The target was a lipocalin-like domain-containing protein from Acuticoccus sediminis: MTGAFATQDRFIGRWVCELSLSEFTPDGFKSHGIDQHFSMIADADGVLTAEGTETSPAGKDPFEITGRWRVEYRPQGPLFVADGTKETLRGGVPWGFGAFEVAEGTLYSAKVTANEQTGSLSSRTSFDCQRSR

The starting binder was a nanobody, numbered here sequentially along its chain: QVQLVESGGGLVQAGGSLRLSCAASGSISNILVTGWYRQAPGKQRELVAAISSDGNTYYADSVKGRFTISRDNAKNTVYLQMNSLKPGDTAVYYCNLRVAVGAFVKSYWGQGTQVTVSS

Co-folded model of the target and the binder:
Amino acid sequence: MTGAFATQDRFIGRWVCELSLSEFTPDGFKSHGIDQHFSMIADADGVLTAEGTETSPAGKDPFEITGRWRVEYRPQGPLFVADGTKETLRGGVPWGFGAFEVAEGTLYSAKVTANEQTGSLSSRTSFDCQRSR
Amino acid sequence: QVQLVESGGGLVQAGGSLRLSCAASGSISNILVTGWYRQAPGKQRELVAAISSDGNTYYADSVKGRFTISRDNAKNTVYLQMNSLKPGDTAVYYCNLRVAVGAFVKSYWGQGTQVTVSS
Repeated sequence: MTGAFATQDRFIGRWVCELSLSEFTPDGFKSHGIDQHFSMIADADGVLTAEGTETSPAGKDPFEITGRWRVEYRPQGPLFVADGTKETLRGGVPWGFGAFEVAEGTLYSAKVTANEQTGSLSSRTSFDCQRSR
Repeated sequence: QVQLVESGGGLVQAGGSLRLSCAASGSISNILVTGWYRQAPGKQRELVAAISSDGNTYYADSVKGRFTISRDNAKNTVYLQMNSLKPGDTAVYYCNLRVAVGAFVKSYWGQGTQVTVSS
């Protein structure tokens, strides 16, 4: 499929990204978030690698990601999907996200998840990536 | 894996006090929020108090001025001091720990501890 092939090629390359994760209530409570600043490479074979720094209340820690990427097609357009393992000084954990190309060279997604049991505490996760070359 | 154990519940007369404890064990990193929820029979579970890893606090309007949440990081333990208790505070109280795992939030719950406030 010519369109699927061309769309996948658009995501190949290096991206500079920021992931932010925090929790909040409507009345102004806000947790100190977790912020991941990293560069990632999505290669032609579907391999994803990344490295960067995570900022949290405990400080700044280096991390690396190894995994895979692919394109999933949605009514809104092609979705960049990445899944892998984030390795930190404290060990490896699952890592992943999906994001749309909202402008040439810009991947973005944001999601708010409410706690169904109370609805008072919600979490927000956002990804914002810019192609660097 | 994280395990949470609540303690300190019980039967108390109106106007009395209780101190709940939530001790966390296991591998714990990247804590976002620790909170206390309560659920009375037939009602929705509600967030009563929460404390962020950097010390910001939240209280539901129904408990402000009467309840205090605090944390002892050396013991991985969060406390809920409950003063001026009312019969309407009767509920099972649950500790909840929310941590960042990769790009996700993972939520751990304790087994619950009963608080019963008699008039």

The site combined strands bearing target Leu21, Glu23, Ile34 and Trp95 with loops bearing target Phe29, His32 and Thr118. The nanobody engaged it with all three binding loops (CDRs) and a little framework. All structures and binding effects here were computed, not measured, and may be mistaken.

## Candidate 1: three loops

The S29F, T57F, K106E variant was predicted to bind better than the start and became the parent sequence, on which further swaps were made. In CDR1, Ser29 had lacked a steady partner, whereas the new phenylalanine packed against target Arg90. Binder position 57 still only grazed target Phe29, and position 106 made no lasting contact. Aromatic rings pair well with arginine, a plausible but unisolated source of the gain.

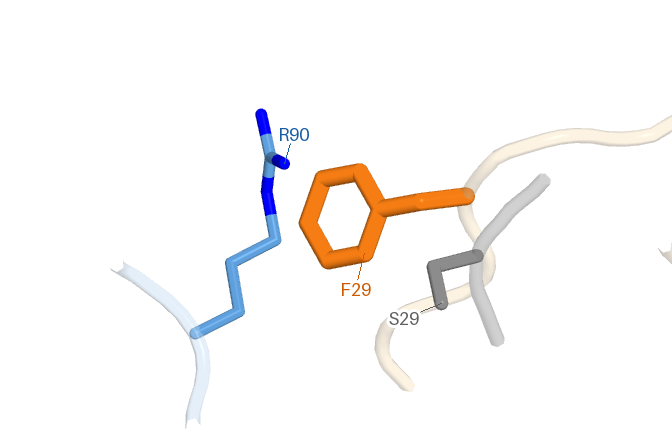
S29F beside target Arg90, with the old side chain gray, the new one orange and target residues blue. In every panel, a dashed line is a polar contact in that particular model; some don't hold up in repeat predictions, and the text doesn't count them.

## Candidate 2: the CDR3 tip

G102D with F104W was evaluated, and the computed call was strongly unfavorable. Binder Gly102 had hydrogen-bonded through its backbone to target Gln36, while Phe104 lay against target Trp95 and Gly96. No reliable binding arrangement emerged, leaving the cause uncertain.

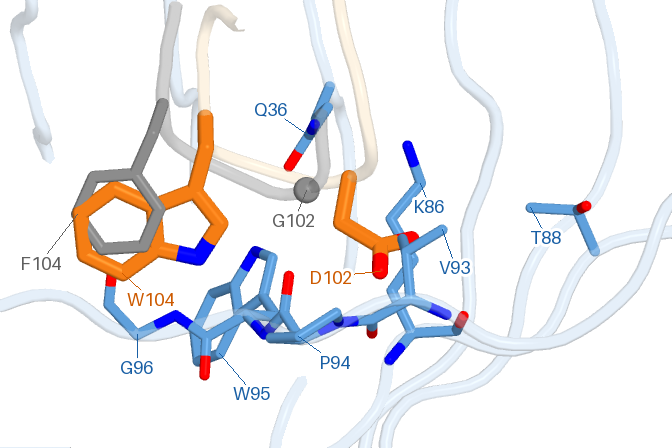
G102D and F104W overlaid on the parent's pose, near target Gln36, Trp95 and Gly96.

## Candidate 3: position 104

Relative to the parent sequence, F104R made the predicted interaction stronger, and it was carried forward. The binder gave up its ring's packing on target Trp95 and Gly96 for an arginine that merely brushed target Leu21. These contacts did not explain the improvement.

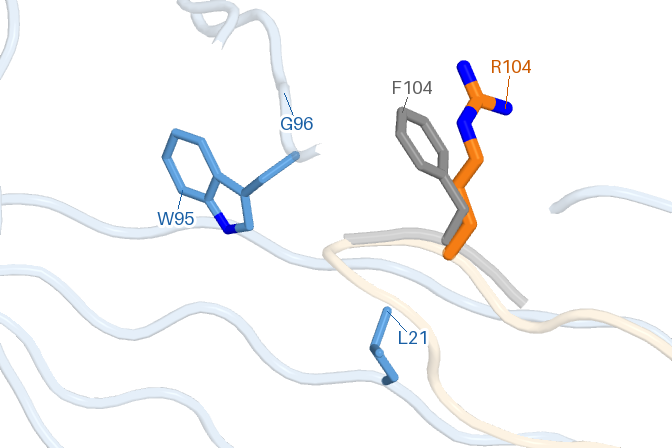
F104R with target Leu21, Trp95 and Gly96.

## Candidate 4: CDR2 and CDR3

For D54E, A100W and S107K together, the prediction was highly unfavorable. Binder Asp54 had hydrogen-bonded to the backbone of target His32, Ala100 had packed on target Ile34, and Ser107 had skimmed target Thr118. The variant could not be placed confidently. Tryptophan may have overfilled alanine's space, though three swaps shared the result.

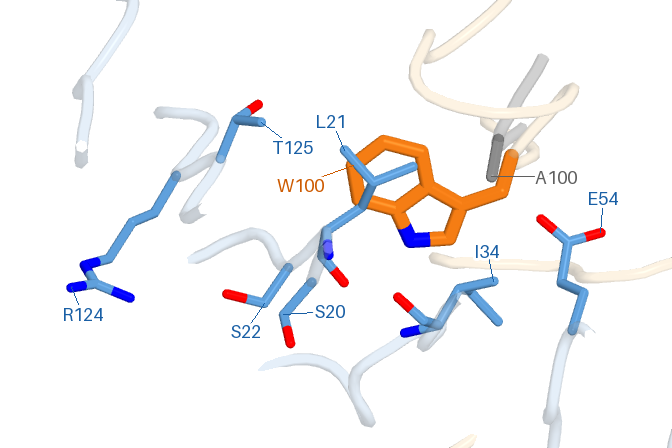
A100W overlaid on the parent's pose, near target Leu21, Ile34 and Glu54.

## Candidate 5: positions 58 and 105

Where Y58R and V105I were made, modelled affinity slipped. In CDR2, Tyr58 had covered target Thr25, Asp27 and Phe29; arginine kept the outer two contacts and formed a salt bridge with Asp27. Binder Ile105 packed on target Leu21, Glu23 and Ser123, which valine had hardly reached. Perhaps these additions could not replace tyrosine's flat ring.

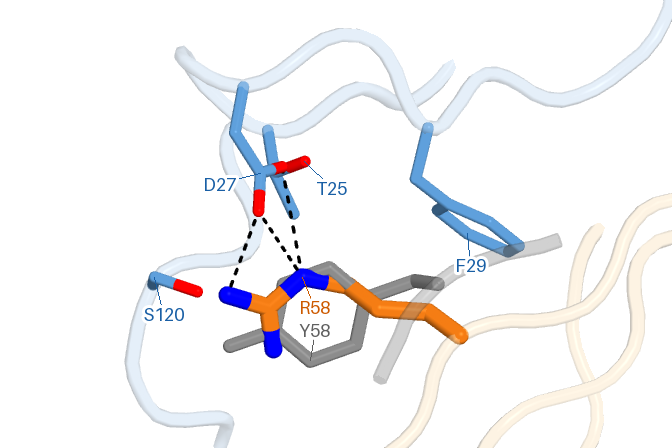
Y58R with target Thr25, Asp27 and Phe29.

## Candidate 6: position 33

When it came to V33S, predicted binding got much worse. In CDR1, Val33 had nestled against target Phe29 and Leu121. Serine traded both for a hydrogen bond to target Glu23, and binder Tyr37 and Arg98 lost hydrogen bonds nearby. This lone swap suggested that nonpolar packing here helped seat the surrounding interface.

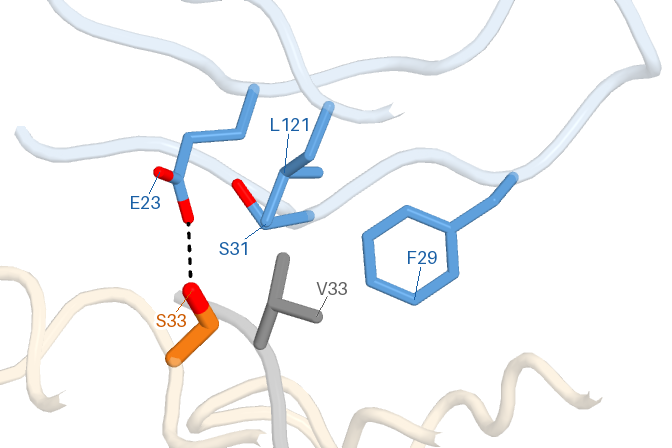
V33S with target Glu23, Phe29 and Leu121.

## Candidate 7: position 105

The V105H variant's computed binding was judged about equivalent, and the parent sequence stayed. Replacing valine's light touch, histidine packed on target Leu21, Ser22, Glu23 and Ser123, and hydrogen-bonded to target Glu23, Thr125 and the Arg124 backbone. Lost contacts with target Gln117 and Thr118, plus the cost of burying polar groups, may have offset this.

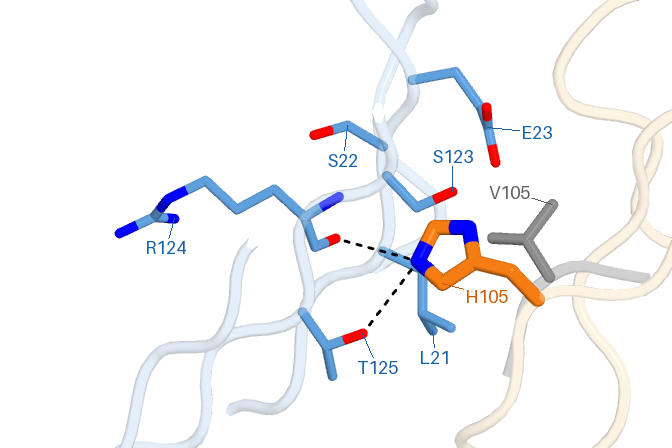
V105H with target Leu21, Glu23, Ser123, Arg124 and Thr125.

## Candidate 8: positions 103 and 104

A103F with R104F drew a strongly unfavorable prediction. Binder Phe103 kept alanine's contact with target Leu19 and added Thr125, but the restored Phe104 only grazed target Leu21 and Gly96. Binder Val101 also lost target Val93, hinting that the adjacent rings displaced the loop.

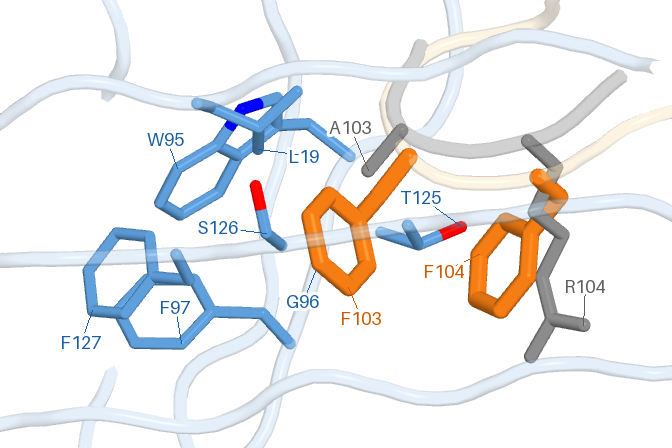
A103F and R104F near target Leu19, Trp95, Gly96 and Thr125.

## Candidate 9: three amides

Against the parent sequence, L32Q, A103Q and V105N made the modelled interaction far weaker. Binder Leu32 had packed on target Ser22, Ser31 and Ile34, Ala103 on target Leu19, and Val105 lightly on target Leu21. No dependable complex was found, possibly because polar amides suited these partly greasy surfaces poorly.

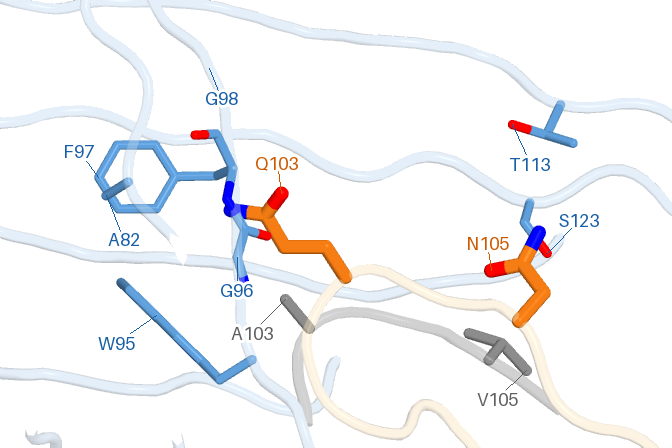
A103Q and V105N overlaid on the parent's pose, near target Trp95, Gly96 and Ser123.

## Candidate 10: positions 54, 55 and 103

For D54E, G55D and A103F, the forecast was unfavorable. Binder Glu54 preserved aspartate's contacts with target His32, and position 55 remained without a partner. Binder position 103 moved from target Leu19 to Trp95, while Gly102 lost its bond to target Gln36, one possible cost.

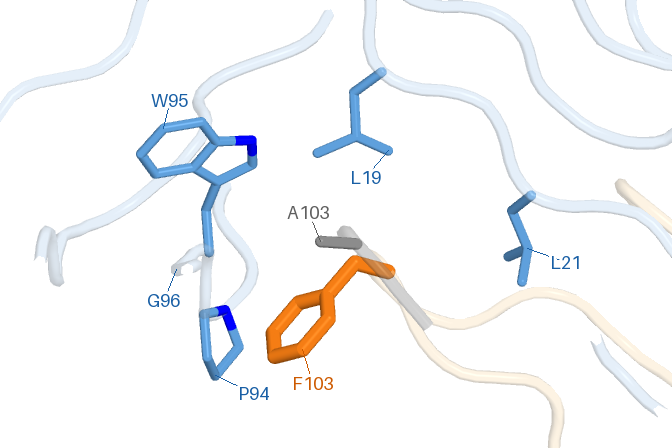
A103F with target Leu19, Trp95 and Gly96.

## Candidate 11: positions 51 and 100

With I51W and A100V, predicted affinity climbed, and both entered the parent sequence. Binder position 51 only brushed target Phe29 before and after. In CDR3, Val100 retained alanine's contact with target Ile34 and also reached Leu21, while binder Ala103 shifted from target Leu19 to Trp95. A modestly larger nonpolar group probably suited this patch, although neither swap was tested alone.

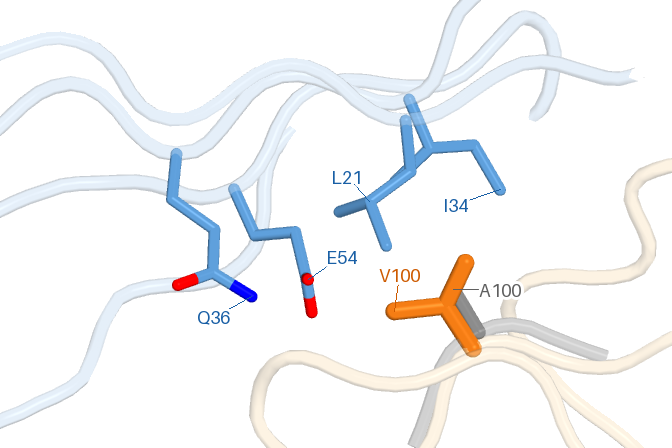
A100V with target Leu21 and Ile34.

## Candidate 12: positions 57, 103 and 105

As for F57I, A103F and V105T, expected binding got far worse. Binder position 57 stayed peripheral, while Phe103 added target Leu19 and Gly96 to alanine's Trp95 contact. Binder Thr105 kept target Leu21 and hydrogen-bonded to target Glu23 and Ser123. However, CDR1 lost its contacts with target Leu21 and its bond to Glu54, suggesting that local gains disturbed the wider fit.

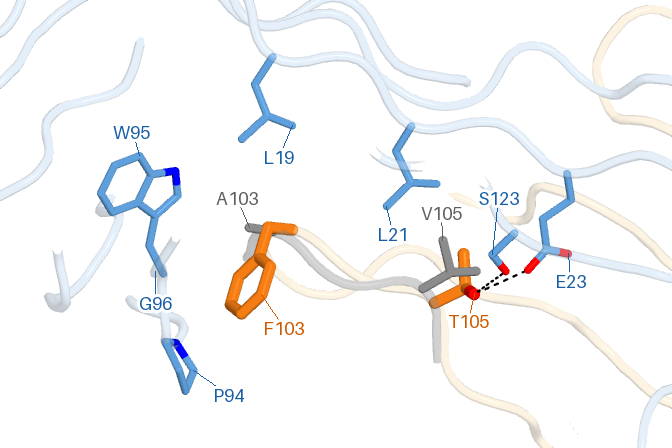
A103F and V105T with target Leu19, Glu23, Trp95 and Ser123.

## Candidate 13: positions 31, 33 and 107

The I31H, V33A, S107N variant was judged a much poorer binder in the modelling. Binder Ile31 had made a backbone hydrogen bond to target His32, Val33 had packed on target Phe29 and Leu121, and Ser107 had skimmed target Thr118. No convincing placement emerged. Shrinking Val33 was a reasonable suspect, given V33S.

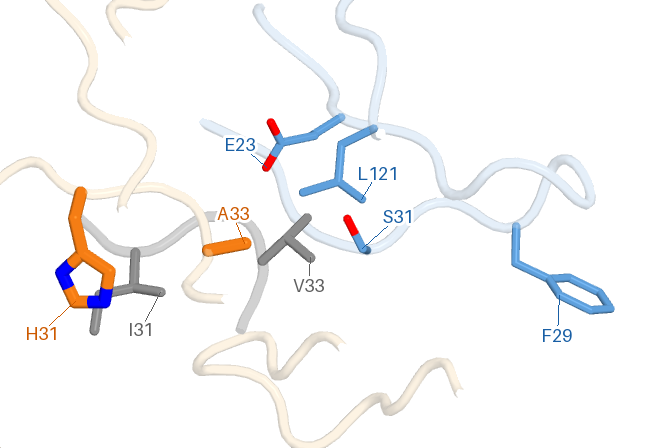
V33A and I31H near target Glu23, Phe29, Ser31 and Leu121.

## Candidate 14: within CDR2

S53T with F57D received a sharply unfavorable computed verdict. Binder Ser53 had only grazed target His32 and Pro57, and Phe57 target Phe29. The variant had no trustworthy pose, which such faint contacts did not explain.

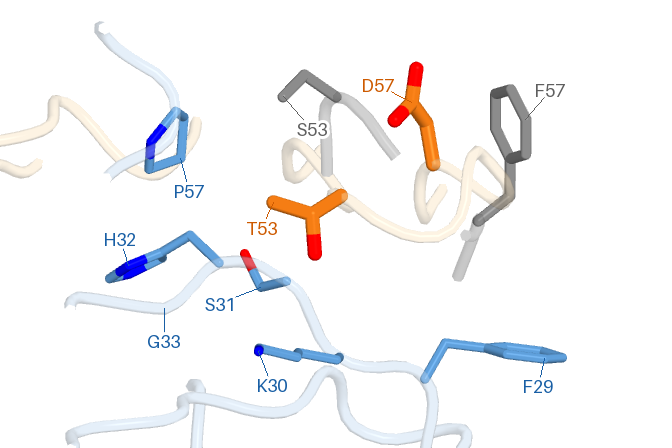
S53T and F57D overlaid on the parent's pose, near target Phe29, His32 and Pro57.

## Candidate 15: positions 102 and 105

G102F and V105I left the predicted interaction much weaker than the parent's. Binder Phe102 packed on target Val93 but lacked glycine's backbone bond to target Gln36. Binder Ile105 kept target Leu21 and added Glu23, while CDR1 contacts rearranged. The loop may have needed glycine's flexibility.

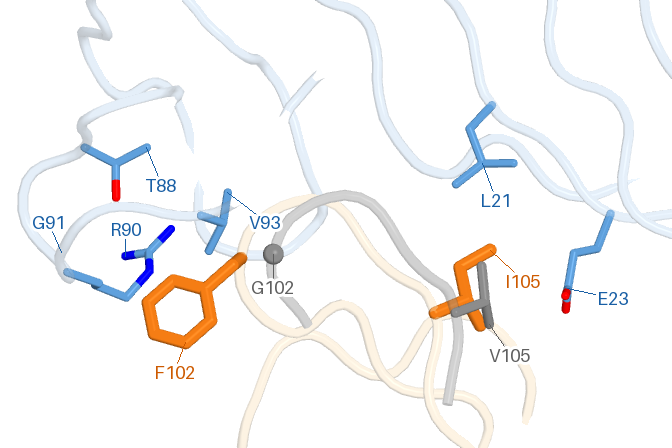
G102F and V105I, with the parent laid onto the new pose, near target Leu21, Glu23 and Val93.

## The resulting design

Candidate 11 was best overall, carrying S29F, I51W, T57F, A100V, F104R and K106E. It was predicted to bind far better than the start, with a confidently modelled interface.

Its sequence was: QVQLVESGGGLVQAGGSLRLSCAASGSIFNILVTGWYRQAPGKQRELVAAWSSDGNFYYADSVKGRFTISRDNAKNTVYLQMNSLKPGDTAVYYCNLRVVVGARVESYWGQGTQVTVSS

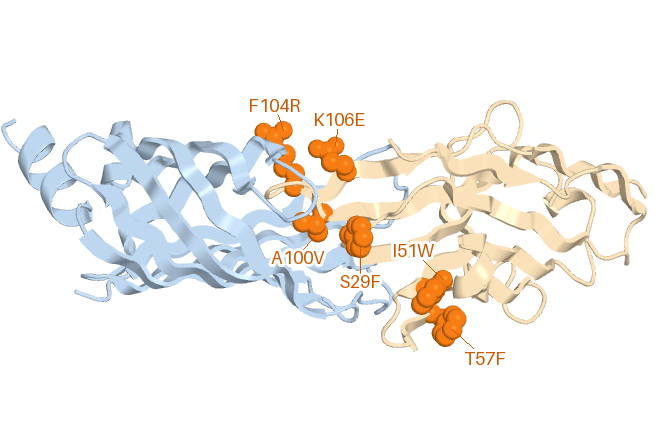
The final complex, with the target pale blue, the binder pale orange and changed side chains as orange spheres.

The predictions favored compact nonpolar side chains at the binder's core contacts: Val33 against target Phe29 and Leu121, and Leu32 and Val100 against target Leu21 and Ile34. Aromatic rings appeared suitable at binder position 29, facing target Arg90, and at 58, covering the target's Thr25 to Phe29 loop. Arginine beat phenylalanine at binder position 104. Binder Arg98, salt-bridged to target Glu23, and Tyr37, on target Thr118, also carried the interface but were never varied.

The predictions argued against serine at binder position 33 and, less certainly because those swaps came in groups, against replacing Gly102, enlarging Ala103 or putting tryptophan at 100. Extra hydrogen bonds or salt bridges brought no predicted gain when established packing was lost.